Scientist: The starting design is a helical minibinder of 76 residues: QEEKEVEQFFKMMEKLAEKGKTLSADEVVEYLSKLGISPDALKALEKYVKSKKMGPFQQYFFTQVIKRLEKRRKRQ

Its target is a thermonuclease family protein from Nitrospina: MPSNKSKQVMNKMKRELTAENKPRVVEPYQYWARVKRVVDGDTIELDVDVGFKVTFRERFRLLGVDTPEVYGVKRTSAEYKRGKAASDFVKKKIPVGSWVEVKVYSDKREKYGRWLCEIFVDGKSLNETLVKQGFAQEYMI

Predicted structure:
């Protein structure tokens, strides 16, 4: 569970976003979001706080990382086991229901309609952590 | 005048927030439709969303809300 200070900071940030109604001058690419579901190691469903106690649910791909597949592969395969390990690591770092800071990088550009993001946990990039700890490969365009 | 219309919209959003739960985009559209948002407020909000530098995700959200509200008004 987050500490009382962490909860207070998150609550204050939410109130500041809603209390500063007009016209809003908000850094447009950073949001608070609640984790709804970890789909796999690089794909997260988030309830993004858009102010006014309103969340907007969307599926996000982690920018710049590629984790092994867990769907459509045999559960006994090395690929599945590595993908499961990445997914489990992500679930531990960003448990369902927790609040995370999210930097959204672009509108929809993927073929499958997913937004791209970077997720921050305690000020550290989850995207970078996945690569550094060997759970994901850096995805180059 | 357009600033006052946008202020009215955000005040209506604050009233929704007082319900004490997190709302989906569809729930927001439903409540605002029942409250009777004026066409002038929708046009002012649309201009505000297009003219202000918002993150693309926030613009996408407000654009979806505006479009759904306009659709409901035209069907009436």
């Amino acid at each position: 569970m987050p500490s009382n200070k962490s909860k207070q900071v998150m609550n204050k940030m939410k109130r500041e976003l809603t209390a500063e109604n007009k016209p809003r001058v908000v850094e447009p690419y950073q949001y608070w979001a609640r984790v709804k579901r970890v789909v796999d190691g690089d794909t997260i469903e988030l309830d993004v706080d858009v102010g006014f106690k309103v969340t907007f649910r969307e599926r996000f791909r982690l920018l710049g990382v590629d984790t092994p597949e867990v769907y459509g592969v045999k559960r006994t395969s090395a690929e599945y086991k590595r993908g499961k390990a990445a997914s489990d690591f992500v679930k531990k770092k960003i448990p369902v229901g927790s609040w995370v800071e999210v930097k959204v990088y672009s509108d929809k550009r993927e073929k499958y309609g997913r937004w791209l993001c970077e997720i921050f946990v305690d000020g550290k990039s989850l995207n970078e952590t996945l690569v550094k700890q060997g759970f994901a490969q850096e995805y180059m365009i | 005048q357009e600033e006052k219309e946008v202020e009215q919209f955000f005040k209506m959003m604050e009233k929704l927030a007082e319900k004490g739960k997190t709302l989906s985009a569809d729930e927001v559209v439903e409540y605002l439709s029942k409250l009777g948002i004026s066409p002038d407020a929708l046009k002012a909000l649309e201009k505000y969303v297009k003219s202000k530098k918002m993150g693309p995700f926030q613009q996408y959200f407000f654009t979806q809300v505006i479009k759904r509200l306009e659709k409901r008004r035209k069907r009436q």

How does the binder sit?

Colleague: Every structure and outcome here is a computed prediction, with no binding measured. The binder's first helix lays Phe10, Met13, Glu14 and Ala17 against Phe52 in a target loop. Binder Leu23 forms backbone hydrogen bonds with target Lys53 and Thr55. From the binder's fourth helix, Phe57, Tyr60 and Phe61 cover a largely hydrophobic patch on the target's strands, including Val50, Phe56 and Trp115.

Scientist: Call the best design so far the baseline. Does Leu23→Thr + Gln58→Arg give better affinity than the start?

Colleague: Yes, better predicted affinity, so this becomes the baseline. The binder shifts, and position 23 trades its backbone bonds for one with target Arg57. Gln58 rested on target Tyr31, whereas arginine only grazes Tyr31, Asp49 and Val50. Binder Tyr60 gains a hydrogen bond to target Arg109. Either change could be responsible.

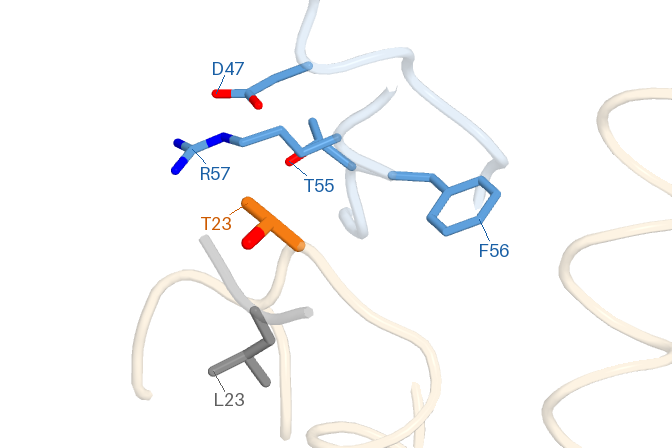
Leu23→Thr near target Thr55 and Arg57, with the old binder overlaid on the new pose, the old side chain gray, the new orange and target residues blue. The close-ups each come from a single predicted structure, whose polar contacts are dashed; the description keeps to bonds found in a majority of the models.

Scientist: Would Phe10→Trp + Gly55→Asp be a step backward?

Colleague: Yes, predicted binding worsens. Tryptophan still lies against target Phe52. Aspartate sits closer to target Tyr29 and Tyr31 than glycine did and hydrogen-bonds to Tyr31, but binder Tyr60 loses its bond to target Arg109. A new bond in one place need not mean a gain overall.

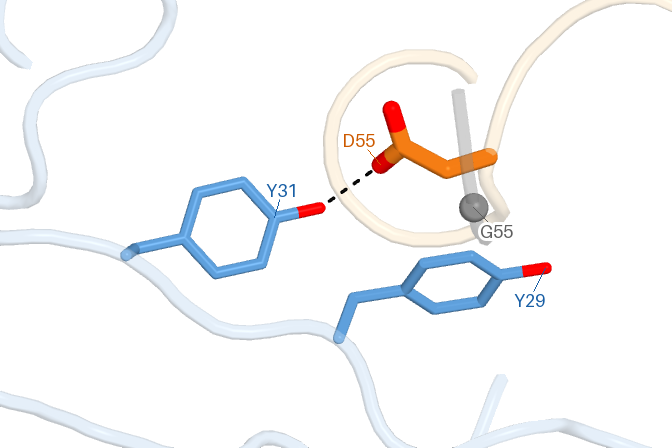
Gly55→Asp beside target Tyr29 and Tyr31.

Scientist: Which direction does binding move with Thr22→Ser + Lys53→Gly + Arg58→Leu?

Colleague: Sharply downward in the prediction. The old residues made only light contact, and the mutant has no reliable placement, so the contacts don't explain the loss.

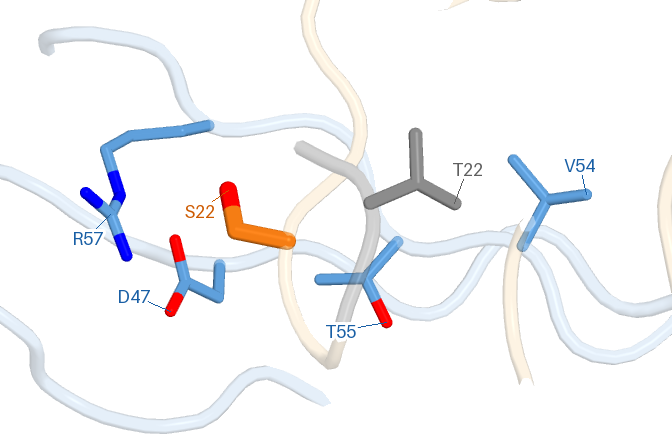
Thr22→Ser near target Val54 and Thr55.

Scientist: Does Phe10→Tyr + Ala17→Leu make the binder stick better?

Colleague: No, predicted binding is much worse. Both original residues lay against target Phe52, with Ala17 also meeting target Lys53, and now the binder's position is uncertain. Leucine may crowd a spot that suits alanine, though tyrosine's hydroxyl could also matter.

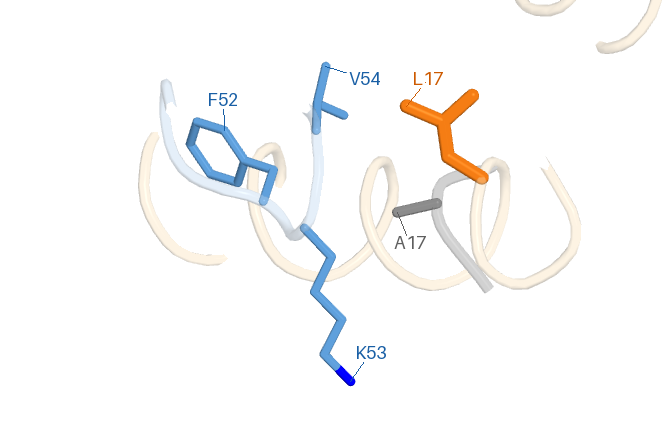
Ala17→Leu, overlaid on the earlier pose, near target Phe52 and Lys53.

Scientist: Does Lys53→Ser + Phe57→Val give better affinity than the baseline has?

Colleague: No, predicted affinity is about equal, so the baseline stays. Binder position 53 skims target Tyr29 either way. Valine keeps phenylalanine's contacts with target Tyr31, Val48, Phe56 and Trp115, loses Val50, Glu58 and Phe60, and adds Val104. New hydrogen bonds from the binder's backbone at 55 and 57 to Tyr31 may offset the missing ring.

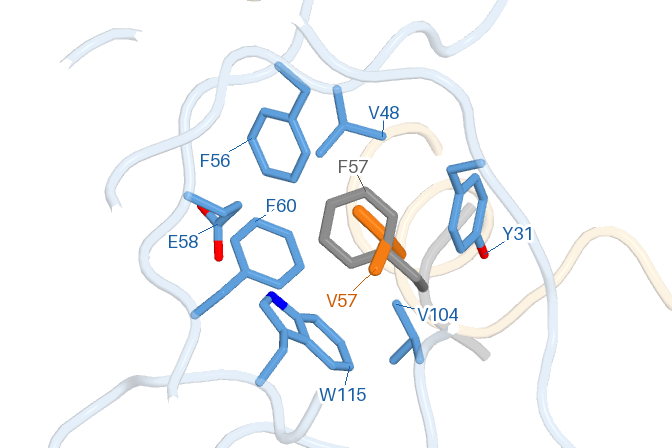
Phe57→Val among target Tyr31, Val48, Phe56 and Trp115.

Scientist: Would Phe10→Val + Pro56→Ile set the binder back?

Colleague: Yes, modelled binding worsens. Valine still meets target Phe52. Position 56 leaves target Asp107 for Tyr105, Ser106 and Trp115, and its backbone bonds to target Tyr31. The cost may lie in losing an aromatic ring, or proline's rigidity at the start of a helix.

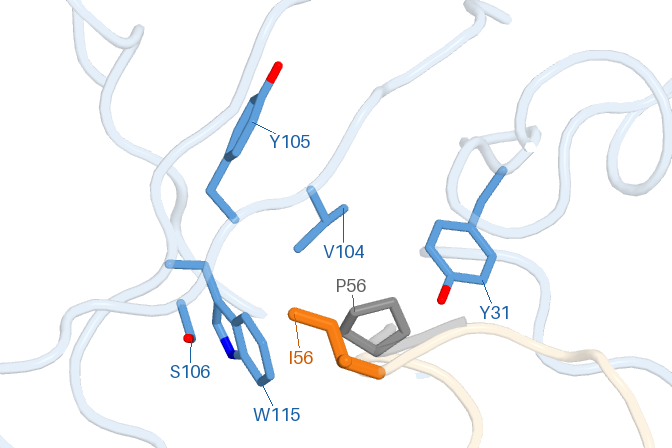
Pro56→Ile near target Tyr31, Ser106 and Trp115, with the old binder overlaid on the new pose.

Scientist: Which way does binding go with Glu14→Leu + Ser24→Leu?

Colleague: Steeply downward, as modelled. Glu14 leaned on target Phe52, and Ser24 brushed target Thr55. The mutant finds no convincing fit, so the cause is unclear.

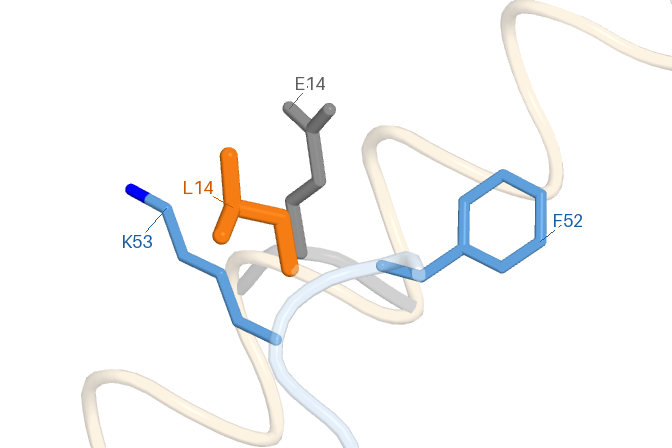
Glu14→Leu, overlaid on the earlier pose, beside target Phe52 and Lys53.

Scientist: Does Phe57→Tyr + Tyr60→Asp help the binder hold on?

Colleague: No, it makes predicted binding far worse. Phe57 filled the hydrophobic patch, while Tyr60 covered target Phe56 and Trp115 and bonded to Arg109. No dependable arrangement remains. Plausibly, a hydroxyl and a charge are costly to bury on so greasy a surface.

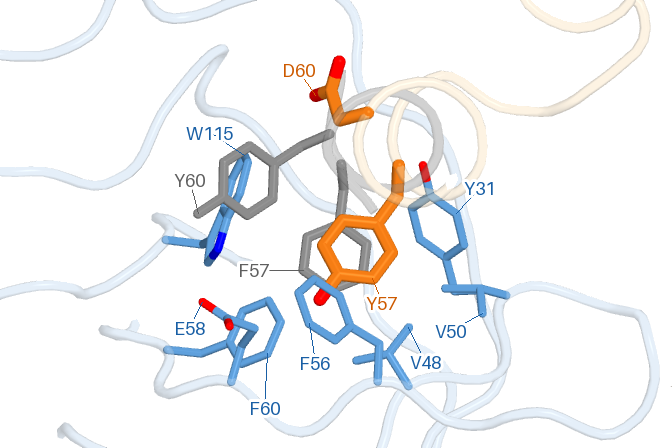
Phe57→Tyr + Tyr60→Asp, overlaid on the earlier pose, near target Phe56 and Trp115.

Scientist: Does Gln64→Glu + Val65→Leu improve on the baseline's affinity?

Colleague: Yes, predicted affinity is better, and both changes carry forward. Neither position touches the target consistently before or after, so contacts don't account for it. Leucine favors helices more than valine does, which might steady the fourth helix.

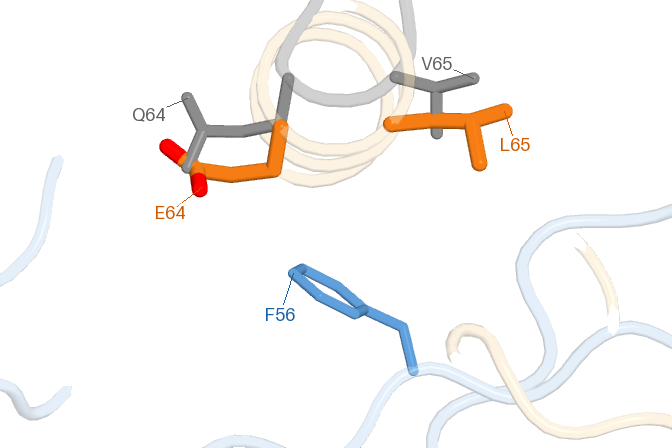
Gln64→Glu + Val65→Leu, shown with target Phe56.

Scientist: Would Ser24→Leu + Pro56→Phe be a step backward?

Colleague: Yes, computed binding worsens. Where serine made only glancing contact, Leu24 forms a backbone bond with target Thr55 and rests on target Phe56. Binder position 56 keeps target Asp107 but swaps Tyr29 for Val26. Losing proline may outweigh the added contacts.

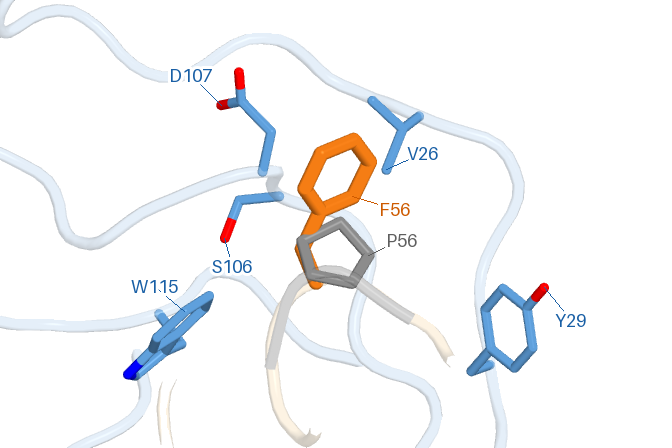
Pro56→Phe near target Val26, Tyr29 and Asp107.

Scientist: Where does binding move with Ala17→Ile + Phe57→Trp?

Colleague: Far downward, by prediction. Ala17 sat against target Phe52 and Phe57 in the hydrophobic patch, but the mutant cannot be placed with confidence. Both replacements are larger, so crowding at either site is possible.

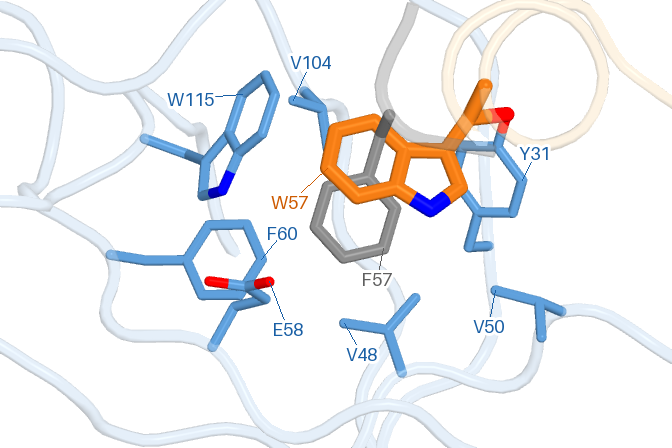
Phe57→Trp among target Tyr31, Val48, Phe60 and Trp115.

Scientist: Does Thr22→Ile + Arg58→Asn make the binder stick better?

Colleague: No, expected binding is much worse. Position 22 stays at the fringe of target Lys53 and Thr55. In this baseline Arg58 hydrogen-bonds to the backbone of target Val50, while the shorter asparagine bonds to and rests on target Tyr31. Arginine's reach or charge may matter.

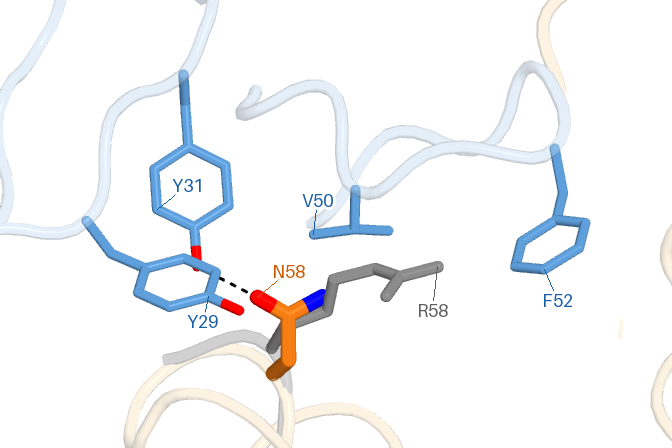
Arg58→Asn near target Tyr31 and Val50.

Scientist: Does Ala25→Ile + Gly55→Ser give better affinity?

Colleague: Yes, better modelled affinity, making this the new baseline. Ala25 had a backbone bond with target Thr55; isoleucine instead puts its hydrophobic side chain against target Phe56. Where glycine hardly reached, serine meets target Tyr29 and hydrogen-bonds to Tyr31. Binder Gly20 also gains a backbone bond to target Lys53. The credit can't be divided between the changes.

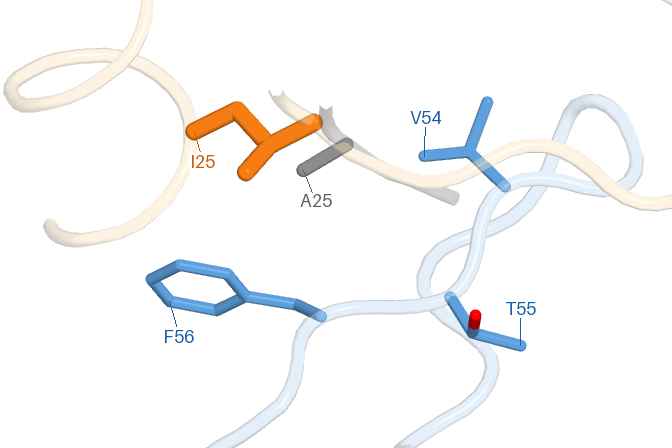
Ala25→Ile beside target Val54, Thr55 and Phe56.

Scientist: Would Met13→Asn + Phe61→Tyr lose ground?

Colleague: Yes, predicted binding worsens greatly. Methionine's packing against target Phe52 gives way to a hydrogen bond to its backbone, and binder Glu14 and Ala17 lose contact with it. Tyr61 keeps target Val50, Val54 and Phe56. Uncovering Phe52 or burying a hydroxyl could each be costly.

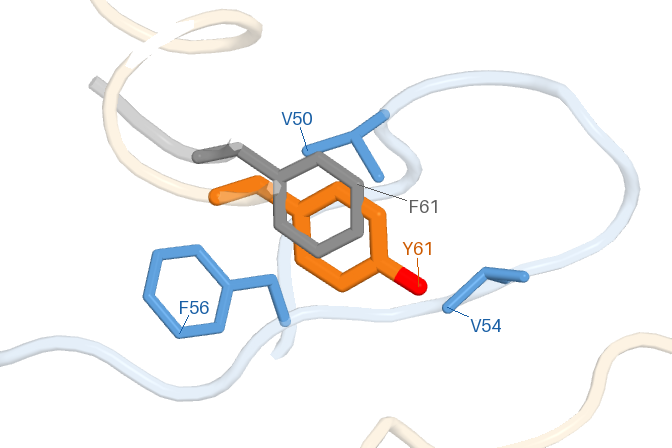
Phe61→Tyr against target Val50, Val54 and Phe56.

Scientist: Which direction does binding take with Arg58→Gln + Phe61→Tyr?

Colleague: Strongly downward in the prediction. Position 58 moves from target Tyr31 to Val50, bonding to its backbone, while position 61 loses Val50. Binder Gly20 and Thr23 lose their backbone bonds to target Lys53. Tyr61 is again a suspect, though it isn't changed alone.

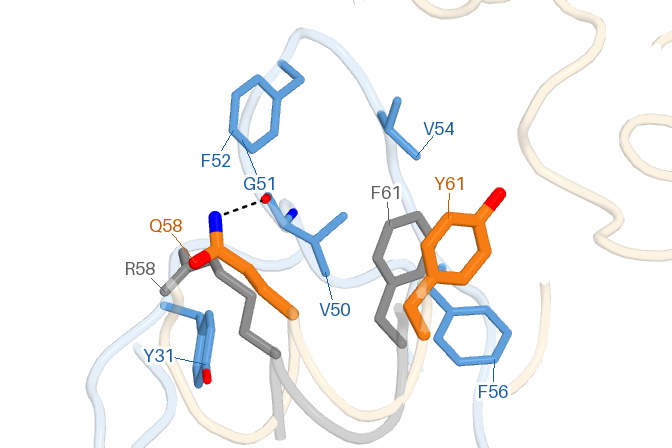
Arg58→Gln + Phe61→Tyr near target Tyr31, Val50 and Phe56.

Scientist: Does Gln1→Ser + Ser24→Thr + Val28→Leu tighten the binder's hold?

Colleague: Yes, it improves predicted binding, and all three join the baseline. Position 1 has no lasting target contact either way, position 24 still skims target Val54 and Thr55, and Leu28 touches Val54 less than valine did. The backbone bonds to target Lys53 also go. The contacts don't explain this gain.

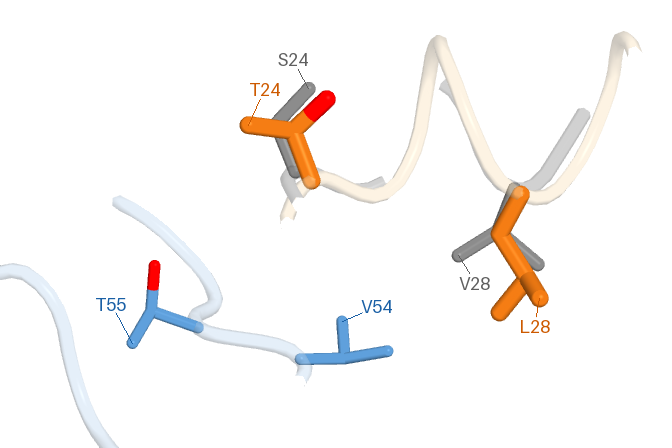
Ser24→Thr + Val28→Leu near target Val54 and Thr55.

Scientist: Does Thr22→Tyr + Pro56→His + Phe57→Tyr give better affinity than the baseline?

Colleague: No, far poorer predicted affinity. Thr22 grazed the target's Phe52 loop, Pro56 met target Tyr29 and Asp107, and Phe57 occupied the hydrophobic patch. The mutant has no trustworthy placement. That fits a poor tolerance for tyrosine at 57, although the other changes may contribute.

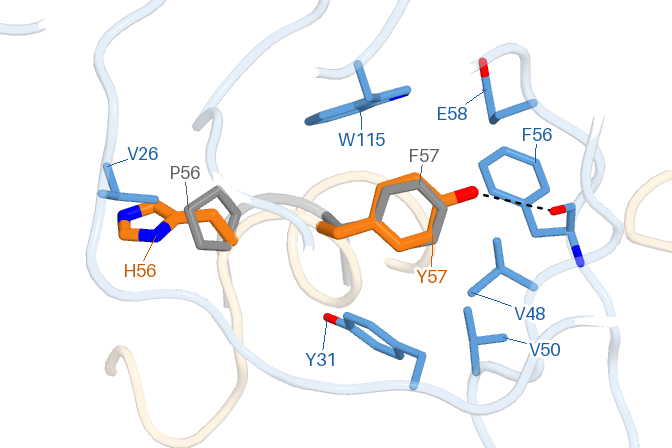
Pro56→His + Phe57→Tyr near target Val26, Tyr31 and Trp115.

Scientist: Would Met13→Trp + Pro56→Leu be a step backward?

Colleague: Yes, a large one for computed binding. Tryptophan keeps target Phe52 and adds Val54, but binder Ala17 loses target Lys53. Leucine keeps target Asp107 and trades Tyr29 for Val26. Extra bulk at 13 or the missing proline may disturb the fit.

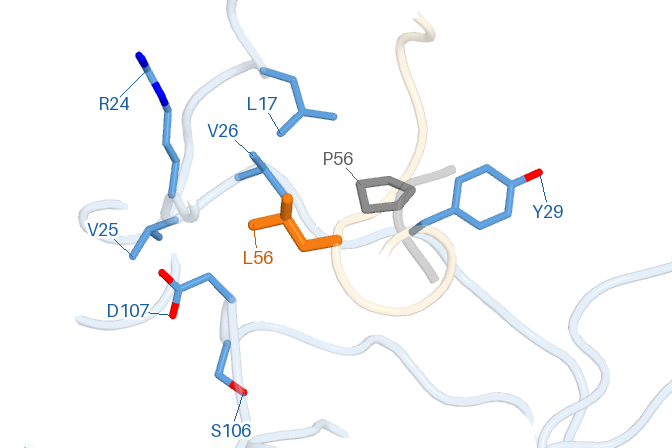
Pro56→Leu near target Val26, Tyr29 and Asp107.

Scientist: Which design comes out best overall?

Colleague: The one carrying Gln1→Ser + Leu23→Thr + Ser24→Thr + Ala25→Ile + Val28→Leu + Gly55→Ser + Gln58→Arg + Gln64→Glu + Val65→Leu. It is predicted to bind far better than the start, with a confidently modelled interface: SEEKEVEQFFKMMEKLAEKGKTTTIDELVEYLSKLGISPDALKALEKYVKSKKMSPFRQYFFTELIKRLEKRRKRQ

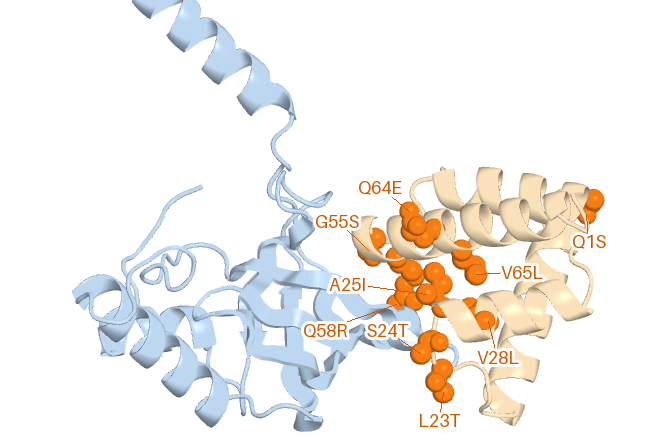
The whole final complex, with the target pale blue, the binder pale orange and side chains that differ from the start as orange spheres.

Scientist: So what does this target want from a binder?

Colleague: The predictions favor covering two hydrophobic areas. The target's strands take binder Phe57, Tyr60 and Phe61, with the Tyr60 hydroxyl bonding to target Arg109. Position 57 seems to need a nonpolar side chain no larger than phenylalanine, since the valine mutant holds level. Target Phe52 takes binder Phe10, Met13, Glu14 and the small Ala17.

Around these, the favored design pairs the backbone of binder Thr23 with target Thr55 and sets the hydrophobic Ile25 on target Phe56. A small, polar Ser55 bonds to target Tyr31, a rigid Pro56 rests on target Tyr29 and Asp107, and a long Arg58 reaches the backbone of target Val50.

The predictions disfavor mutants that enlarge binder Ala17 or Phe57, put tyrosine at 61 or aspartate at 60, or replace Phe10, Met13, Pro56 or Arg58. Every mutant combines changes, so each of these preferences is an inference. Extra contacts alone are a poor guide, because several mutants gain hydrogen bonds and still lose predicted affinity.